Antibody changes at the surface of a Jannaschia Hpt domain

The binder, an antibody Fv, covers a helical surface of an Hpt domain-containing protein from Jannaschia, where hydrophobic side chains lie among charged and polar ones. All structures and binding outcomes here are computed, not measured.

Target: MIDTERIAELQAEIGAEDLSCIVSVYLEEARATLAQIAAGLTEEDHARAIHFLRSGALNIGLSGVADVAGKMTCRAASSRDDCADRFRDVLDHTMAEVTDSLA

Starting design: VH: EVQLQQSGADLVKPGASVKLSCTASGFSLTLYYIHWVKQRPEQGLEWIGRILFKYGVAKYDPKFQGKATITTDTSSNTAYLQLSSLTSEDTAVYYCASESLFNVGRADYWGQGTSVTVSS VL: DIQMTQSPASLSASVGETVTITCRASGNIDNDLAWYQQKQGKSPQLLVYSASILADGVPSRFSGSGSGTQYSLKINSLQPEDFGSYYCQHEDGSRWTFGGGTKLEIK

Folding the sequences together gives this model.
Amino acid sequence: MIDTERIAELQAEIGAEDLSCIVSVYLEEARATLAQIAAGLTEEDHARAIHFLRSGALNIGLSGVADVAGKMTCRAASSRDDCADRFRDVLDHTMAEVTDSLA
Amino acid sequence: EVQLQQSGADLVKPGASVKLSCTASGFSLTLYYIHWVKQRPEQGLEWIGRILFKYGVAKYDPKFQGKATITTDTSSNTAYLQLSSLTSEDTAVYYCASESLFNVGRADYWGQGTSVTVSS
Amino acid sequence: DIQMTQSPASLSASVGETVTITCRASGNIDNDLAWYQQKQGKSPQLLVYSASILADGVPSRFSGSGSGTQYSLKINSLQPEDFGSYYCQHEDGSRWTFGGGTKLEIK
Repeated sequence: MIDTERIAELQAEIGAEDLSCIVSVYLEEARATLAQIAAGLTEEDHARAIHFLRSGALNIGLSGVADVAGKMTCRAASSRDDCADRFRDVLDHTMAEVTDSLA
Repeated sequence: EVQLQQSGADLVKPGASVKLSCTASGFSLTLYYIHWVKQRPEQGLEWIGRILFKYGVAKYDPKFQGKATITTDTSSNTAYLQLSSLTSEDTAVYYCASESLFNVGRADYWGQGTSVTVSS
Repeated sequence: DIQMTQSPASLSASVGETVTITCRASGNIDNDLAWYQQKQGKSPQLLVYSASILADGVPSRFSGSGSGTQYSLKINSLQPEDFGSYYCQHEDGSRWTFGGGTKLEIK
């Protein structure tokens, strides 16, 4: 779910409290991006949204989020809500795992 | 309007130091990397290093270790590049570029560049 | 460390032609590649990121493609404003590596 080497590097650079804050800001923006995907995006904007989700997650050590983002194909209306719900569940579990890692 | 504004051109002597600035307007650099890039006359782009703006954590290309120092002033939304022990090899245009921590692999905004001329 | 080899170093073409610029990585870069345009006397501007995603406002005559170690920038139906230099760039762990550049000149 998380890249422990990357999290440890960031924690050493900026501290646990600030890293937790950055992760919280990312997750808030990720949930907003998922809402846009669920509402429907052009093919071009969908690719940009997936890049945001994946590249941001990789940079801050959220490897599980990045993996799910890279596999996301929620383009059909009938599957968009279900796909977004699955991804949201990953986001929720990721925060708990990050919090435990920083303890 | 979102932009990165760089300091004006410098003419400096060999052996001196110079400090270049890069100020963001229209957005906060709090959740950004600032990268610095060198371009010698008629040459390509060369990465110097980057700083995690809010926290002052810099990384450098090994070729610039000891030559370049990247710093920030968060209150002025400004990043700096200091070049020490200047030689003719340091004559170049220097660019800053911003990259979001959450949208990596793309630098949407570049400064206009600062020309540094080192002459004896 | 990944090295980026860009070709050709220079290219002459006429308005209306289609050109392709290539960038080869010394190892797999998993589409972590951007393309920049630099007009004479100006700063670089992002064209493409993640190998194939067009940046906002970039005309659709530009396209990026590739995977693994081989990547290309294609410019269909060249316009007068397209002449200048082009650079590929790889990013790994917030570190950047540029290709050597391609100067695109009007024939």

Numbering is sequential along each chain. Binder residues are marked heavy-chain or light-chain, and unmarked residues are the target's. Each trial is compared with the parent sequence, the best design so far.

1. Changing light-chain aspartate 30 to glutamate leaves predicted binding about the same. Neither side chain makes steady target contact from CDR-L1, so the extra length apparently matters little. The parent sequence stays.

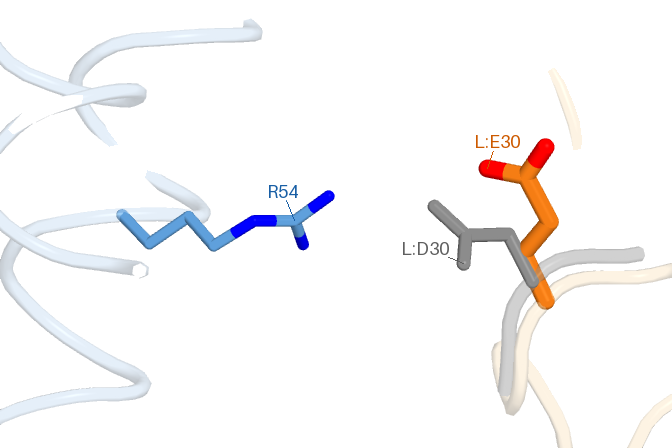
Light-chain aspartate 30 to glutamate beside Arg54, with the old side chain gray, the new orange and target residues blue. Each close-up shows one of several predicted models, with close polar atoms joined by dashes; the text counts only contacts that most of the models share.

2. Heavy-chain tyrosine 55 to leucine is classed as strongly affinity-reducing in the prediction. The CDR-H2 ring rests against Ile14, Asp18 and Ile22, whereas leucine reaches only Ile14, and heavy-chain Val57 also loses Glu13. A smaller side chain seems unable to span this patch. The change is dropped.

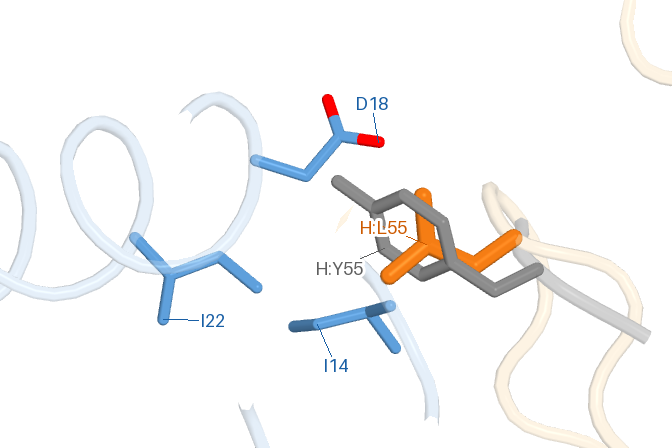
Heavy-chain tyrosine 55 to leucine, with Ile14, Asp18 and Ile22.

3. With heavy-chain tyrosine 55 to isoleucine, heavy-chain phenylalanine 102 to tyrosine and light-chain aspartate 56 to isoleucine, the variant is expected to bind far less avidly. The pose is different, and neither isoleucine holds a steady contact. Heavy-chain residue 102, in CDR-H3, leaves its largely hydrophobic pocket of Ile22, Val25, Tyr26, Glu29, Phe52 and Ile60 for a site around Met1, Val68 and Glu97. No single change can be blamed, and none is kept.

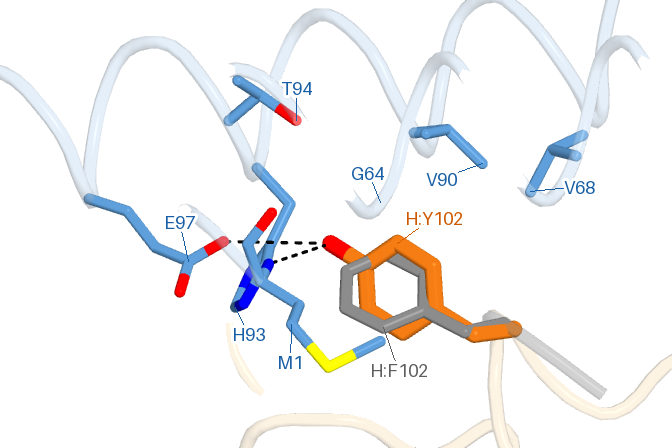
Heavy-chain phenylalanine 102 to tyrosine near Met1, Val68 and Glu97, with the old binder laid onto the new pose.

4. For heavy-chain phenylalanine 102 to asparagine, modelled binding is severely impaired. The variant cannot be placed reliably on the target. A small polar amide is probably a poor substitute for the ring that fills the pocket, so phenylalanine stays.

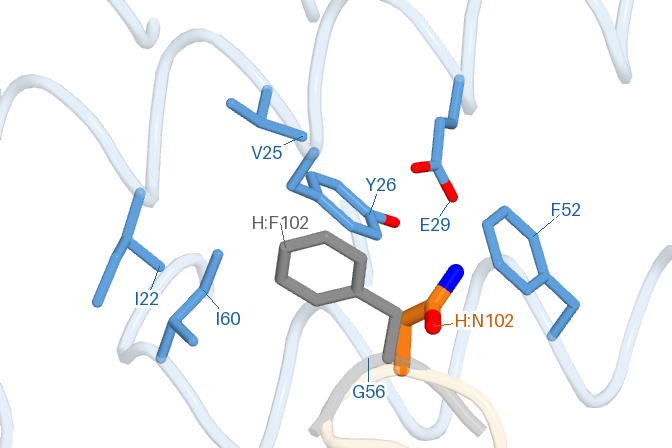
Heavy-chain phenylalanine 102 to asparagine, laid onto the earlier pose near Ile22, Tyr26, Phe52 and Ile60.

5. Looking at heavy-chain tyrosine 33, tyrosine 55 and valine 57, each changed to leucine, the computed verdict is very unfavorable. The pose shifts, moving the leucines from the Asn59, Ile14 and Glu13 contacts to Arg86, Asp89 and Asp85, respectively. Heavy-chain Tyr33's hydrogen bond to Asn59 and heavy-chain Lys59's salt bridge to Glu9 disappear. The set, which repeats the costly change of trial 2, is discarded.

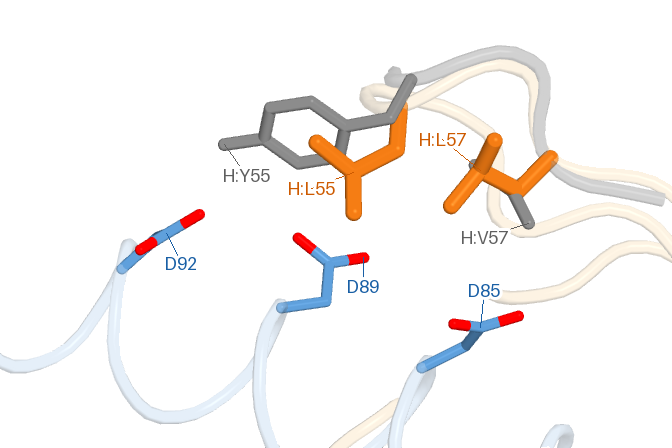
Heavy-chain tyrosine 55 and valine 57 to leucine near Asp85 and Asp89, with the old binder laid onto the new pose.

6. Between the parent sequence and a variant with heavy-chain valine 57 to tyrosine, heavy-chain lysine 59 to histidine and light-chain alanine 55 to glutamine, the better predicted binder is the parent, by far. No dependable pose emerges. Tyrosine may crowd Glu13, and mostly neutral histidine is unlikely to replace the Glu9 salt bridge, but neither effect is isolated. All three are dropped.

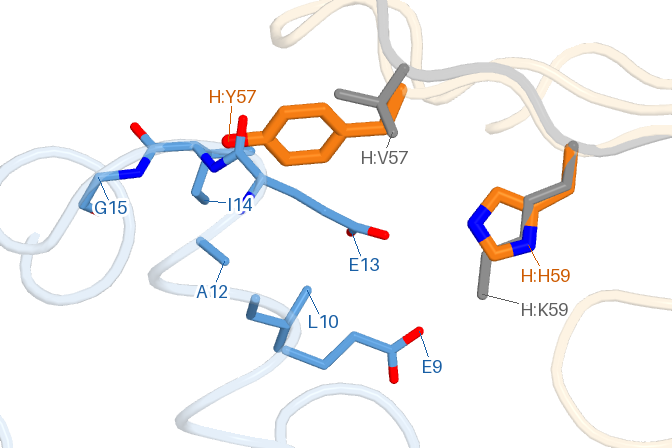
Heavy-chain lysine 59 to histidine and valine 57 to tyrosine, laid onto the earlier pose near Glu9 and Glu13.

7. The light-chain tyrosine 49 to histidine variant shows greatly reduced predicted binding. This framework position still lies against His51, but the pose shifts. The larger, less polar ring may support that contact better, though the contacts alone do not explain the loss. Tyrosine stays.

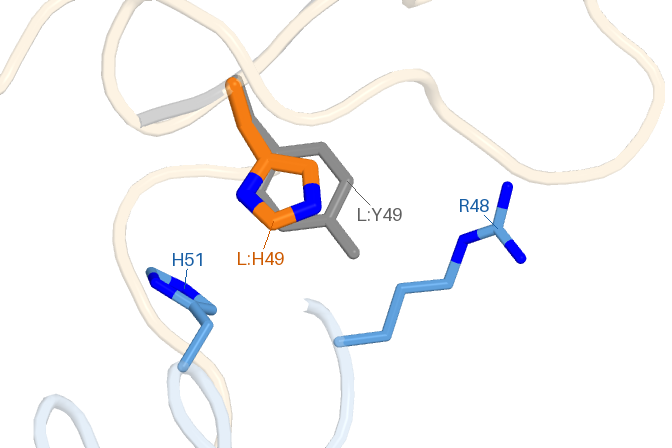
Light-chain tyrosine 49 to histidine, with Arg48 and His51.

8. Heavy-chain leucine 101 to isoleucine is classed as affinity-enhancing in the prediction. This CDR-H3 residue keeps its backbone hydrogen bond to Asn59 and now meets Ile22, while heavy-chain Phe102 gains a backbone hydrogen bond with Gly56. Branching nearer the backbone seems to seat the loop better against the hydrophobic patch. This becomes the parent sequence.

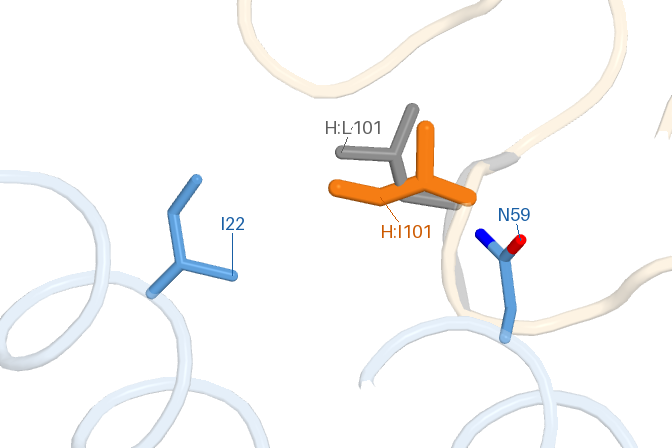
Heavy-chain leucine 101 to isoleucine, with Ile22 and Asn59.

9. With heavy-chain tyrosine 55 to phenylalanine, heavy-chain valine 104 to proline and light-chain glycine 93 to leucine, the variant is expected to bind about as well as the parent sequence. Phenylalanine retains Ile14, Asp18 and Ile22, suggesting that the hydroxyl is dispensable. Proline preserves the backbone hydrogen bonds to His51 and Ser55, and leucine only grazes the target. Heavy-chain Asn103 gains a hydrogen bond to His51, while heavy-chain Phe102 loses Ile60 and its Gly56 bond. Nothing is carried forward.

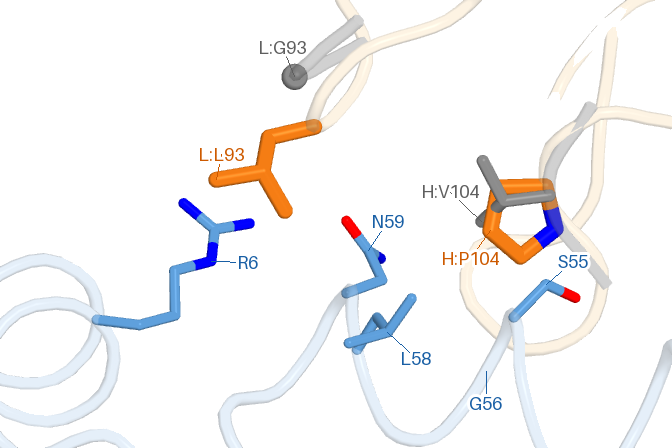
Heavy-chain valine 104 to proline and light-chain glycine 93 to leucine, with Arg6, Ser55 and Asn59.

10. For heavy-chain tyrosine 33 to phenylalanine, heavy-chain leucine 52 to lysine and light-chain leucine 54 to tyrosine, modelled binding is impaired. The binder adopts another pose, with phenylalanine against Arg86, lysine paired with Asp85 and Asp89, and tyrosine without the former backbone bond to Arg48. Losing the hydroxyl that can bond to Asn59, or placing a charge beside Ile14, could each contribute. The set is discarded.

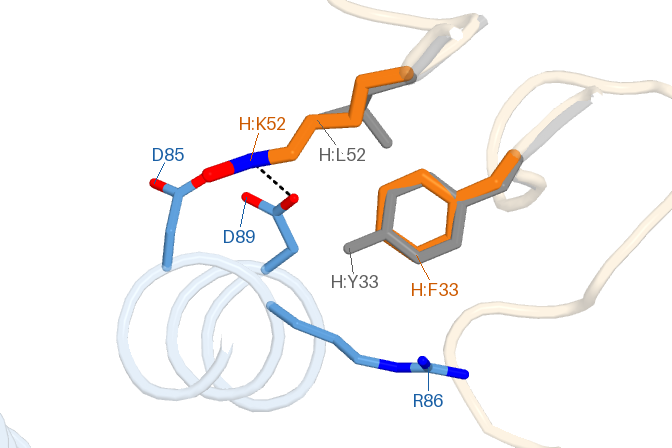
Heavy-chain tyrosine 33 to phenylalanine and leucine 52 to lysine near Asp85, Arg86 and Asp89, with the old binder laid onto the new pose.

11. Looking at heavy-chain tyrosine 55 to asparagine, heavy-chain phenylalanine 102 to leucine and light-chain leucine 54 to tryptophan, the computed verdict is very unfavorable. Placement on the target is uncertain. Removing both heavy-chain rings is a plausible cause, although tryptophan may contribute. The parent sequence stays.

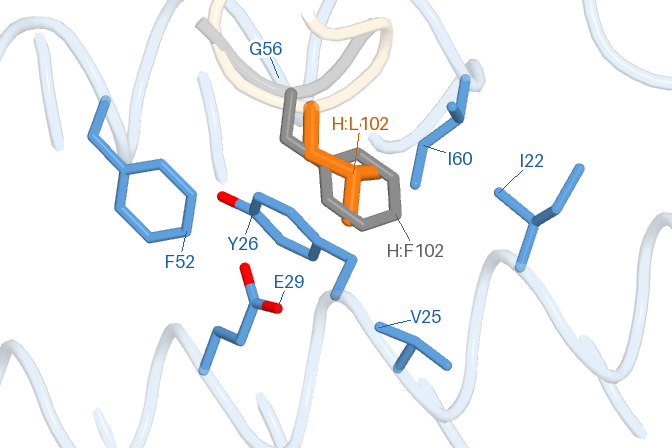
Heavy-chain phenylalanine 102 to leucine, with Ile22, Tyr26, Phe52 and Ile60.

12. Against a variant with heavy-chain tyrosine 55 to leucine, heavy-chain phenylalanine 102 to leucine and light-chain aspartate 56 to arginine, the parent sequence is predicted to bind far better. Both leucines miss Ile22, and heavy-chain Leu102 also gives up Glu29 and Phe52, suggesting an underfilled pocket. Arginine finds Asp45 but replaces the Arg48 salt bridge with a close like charge. None is kept.

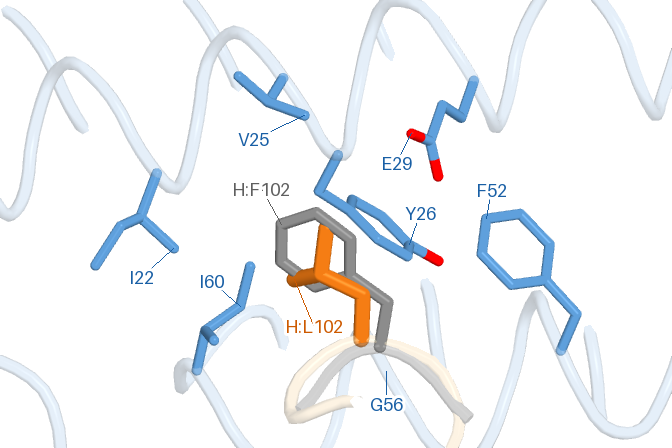
Heavy-chain phenylalanine 102 to leucine, with Val25, Tyr26, Phe52 and Ile60.

13. The variant with heavy-chain tyrosine 32 to arginine, leucine 52 to tryptophan and tyrosine 55 to phenylalanine shows improved predicted binding. Where leucine only brushes Ile14, tryptophan's broad ring covers Leu10, Ile14 and Ile22. Phenylalanine keeps the tyrosine's contacts, and residue 32 of the heavy chain has no steady contact before or after. The added hydrophobic packing is the likeliest explanation, though it is not tested alone. All three enter the parent sequence.

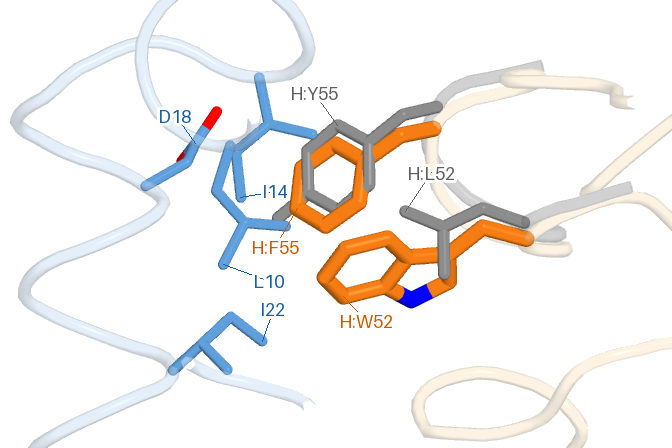
Heavy-chain tyrosine 55 to phenylalanine and leucine 52 to tryptophan, with Leu10, Ile14, Asp18 and Ile22.

14. Heavy-chain phenylalanine 55 to leucine, with light-chain tyrosine 49 to aspartate and serine 50 to threonine, is classed as strongly affinity-reducing in the prediction. Leucine misses Ile22, aspartate hardly reaches His51, and the shifted pose loses the Glu9 salt bridge. Threonine gains a hydrogen bond to His51, which apparently cannot offset the other changes. The set is dropped.

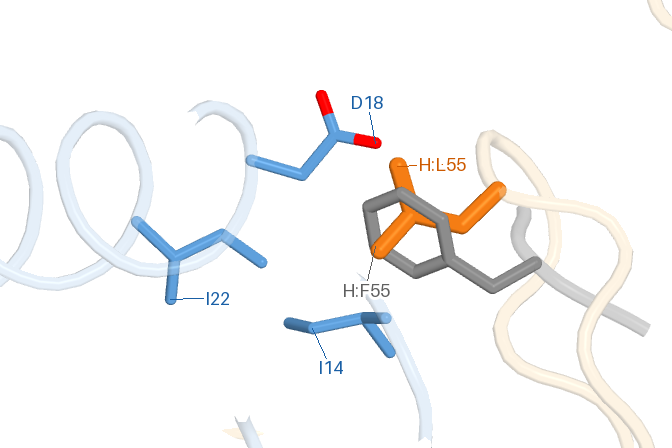
Heavy-chain phenylalanine 55 to leucine, with Ile14, Asp18 and Ile22.

15. With heavy-chain asparagine 103 to threonine, light-chain serine 50 to histidine and light-chain aspartate 56 to glutamine, the variant is expected to bind about as well as the parent sequence. Threonine loosens the Phe52 contact, histidine stays against His51, and glutamine trades the Arg48 salt bridge for a hydrogen bond. New contacts from heavy-chain Lys59 to Glu13 and heavy-chain Phe102 to Ser55 and Gly56 may compensate. The parent sequence stays.

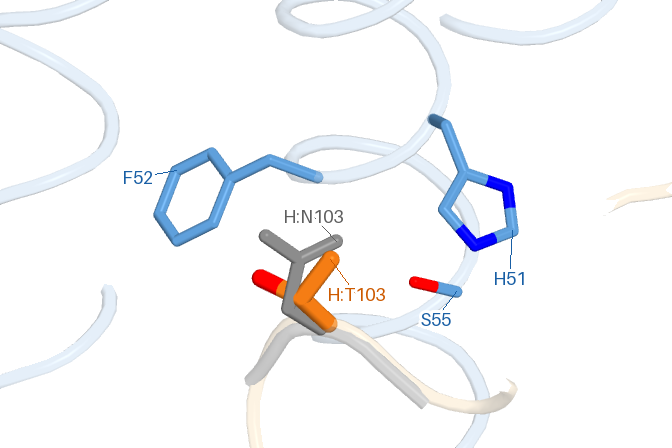
Heavy-chain asparagine 103 to threonine, with His51, Phe52 and Ser55.

The best design comes from trial 13 and carries heavy-chain Arg32, Trp52, Phe55 and Ile101. Its modelled interface is confident, and it is predicted to bind better than the starting design.

Final design: VH: EVQLQQSGADLVKPGASVKLSCTASGFSLTLRYIHWVKQRPEQGLEWIGRIWFKFGVAKYDPKFQGKATITTDTSSNTAYLQLSSLTSEDTAVYYCASESIFNVGRADYWGQGTSVTVSS VL: DIQMTQSPASLSASVGETVTITCRASGNIDNDLAWYQQKQGKSPQLLVYSASILADGVPSRFSGSGSGTQYSLKINSLQPEDFGSYYCQHEDGSRWTFGGGTKLEIK

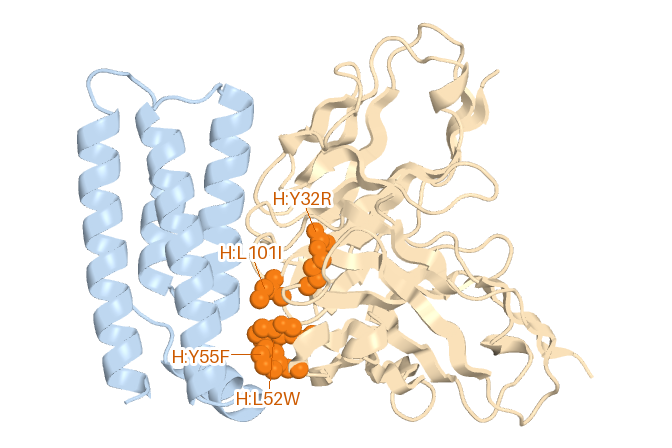
The final complex, with the target pale blue, the binder pale orange and side chains that differ from the start as orange spheres.

The predictions favor broad hydrophobic coverage around Ile14 and Ile22: heavy-chain Phe102 in its pocket, tyrosine or phenylalanine at heavy-chain 55, heavy-chain Ile101 and probably heavy-chain Trp52. They also favor light-chain Tyr49 against His51. With less direct evidence, they support keeping heavy-chain Tyr33 at Asn59, heavy-chain Lys59 at Glu9, and an acidic or neutral hydrogen-bonding side chain at light-chain 56 facing Arg48. They disfavor smaller replacements for the rings at heavy-chain 55 and 102 or light-chain 49, and sets of changes that move the binder off its original pose, even when new polar contacts form.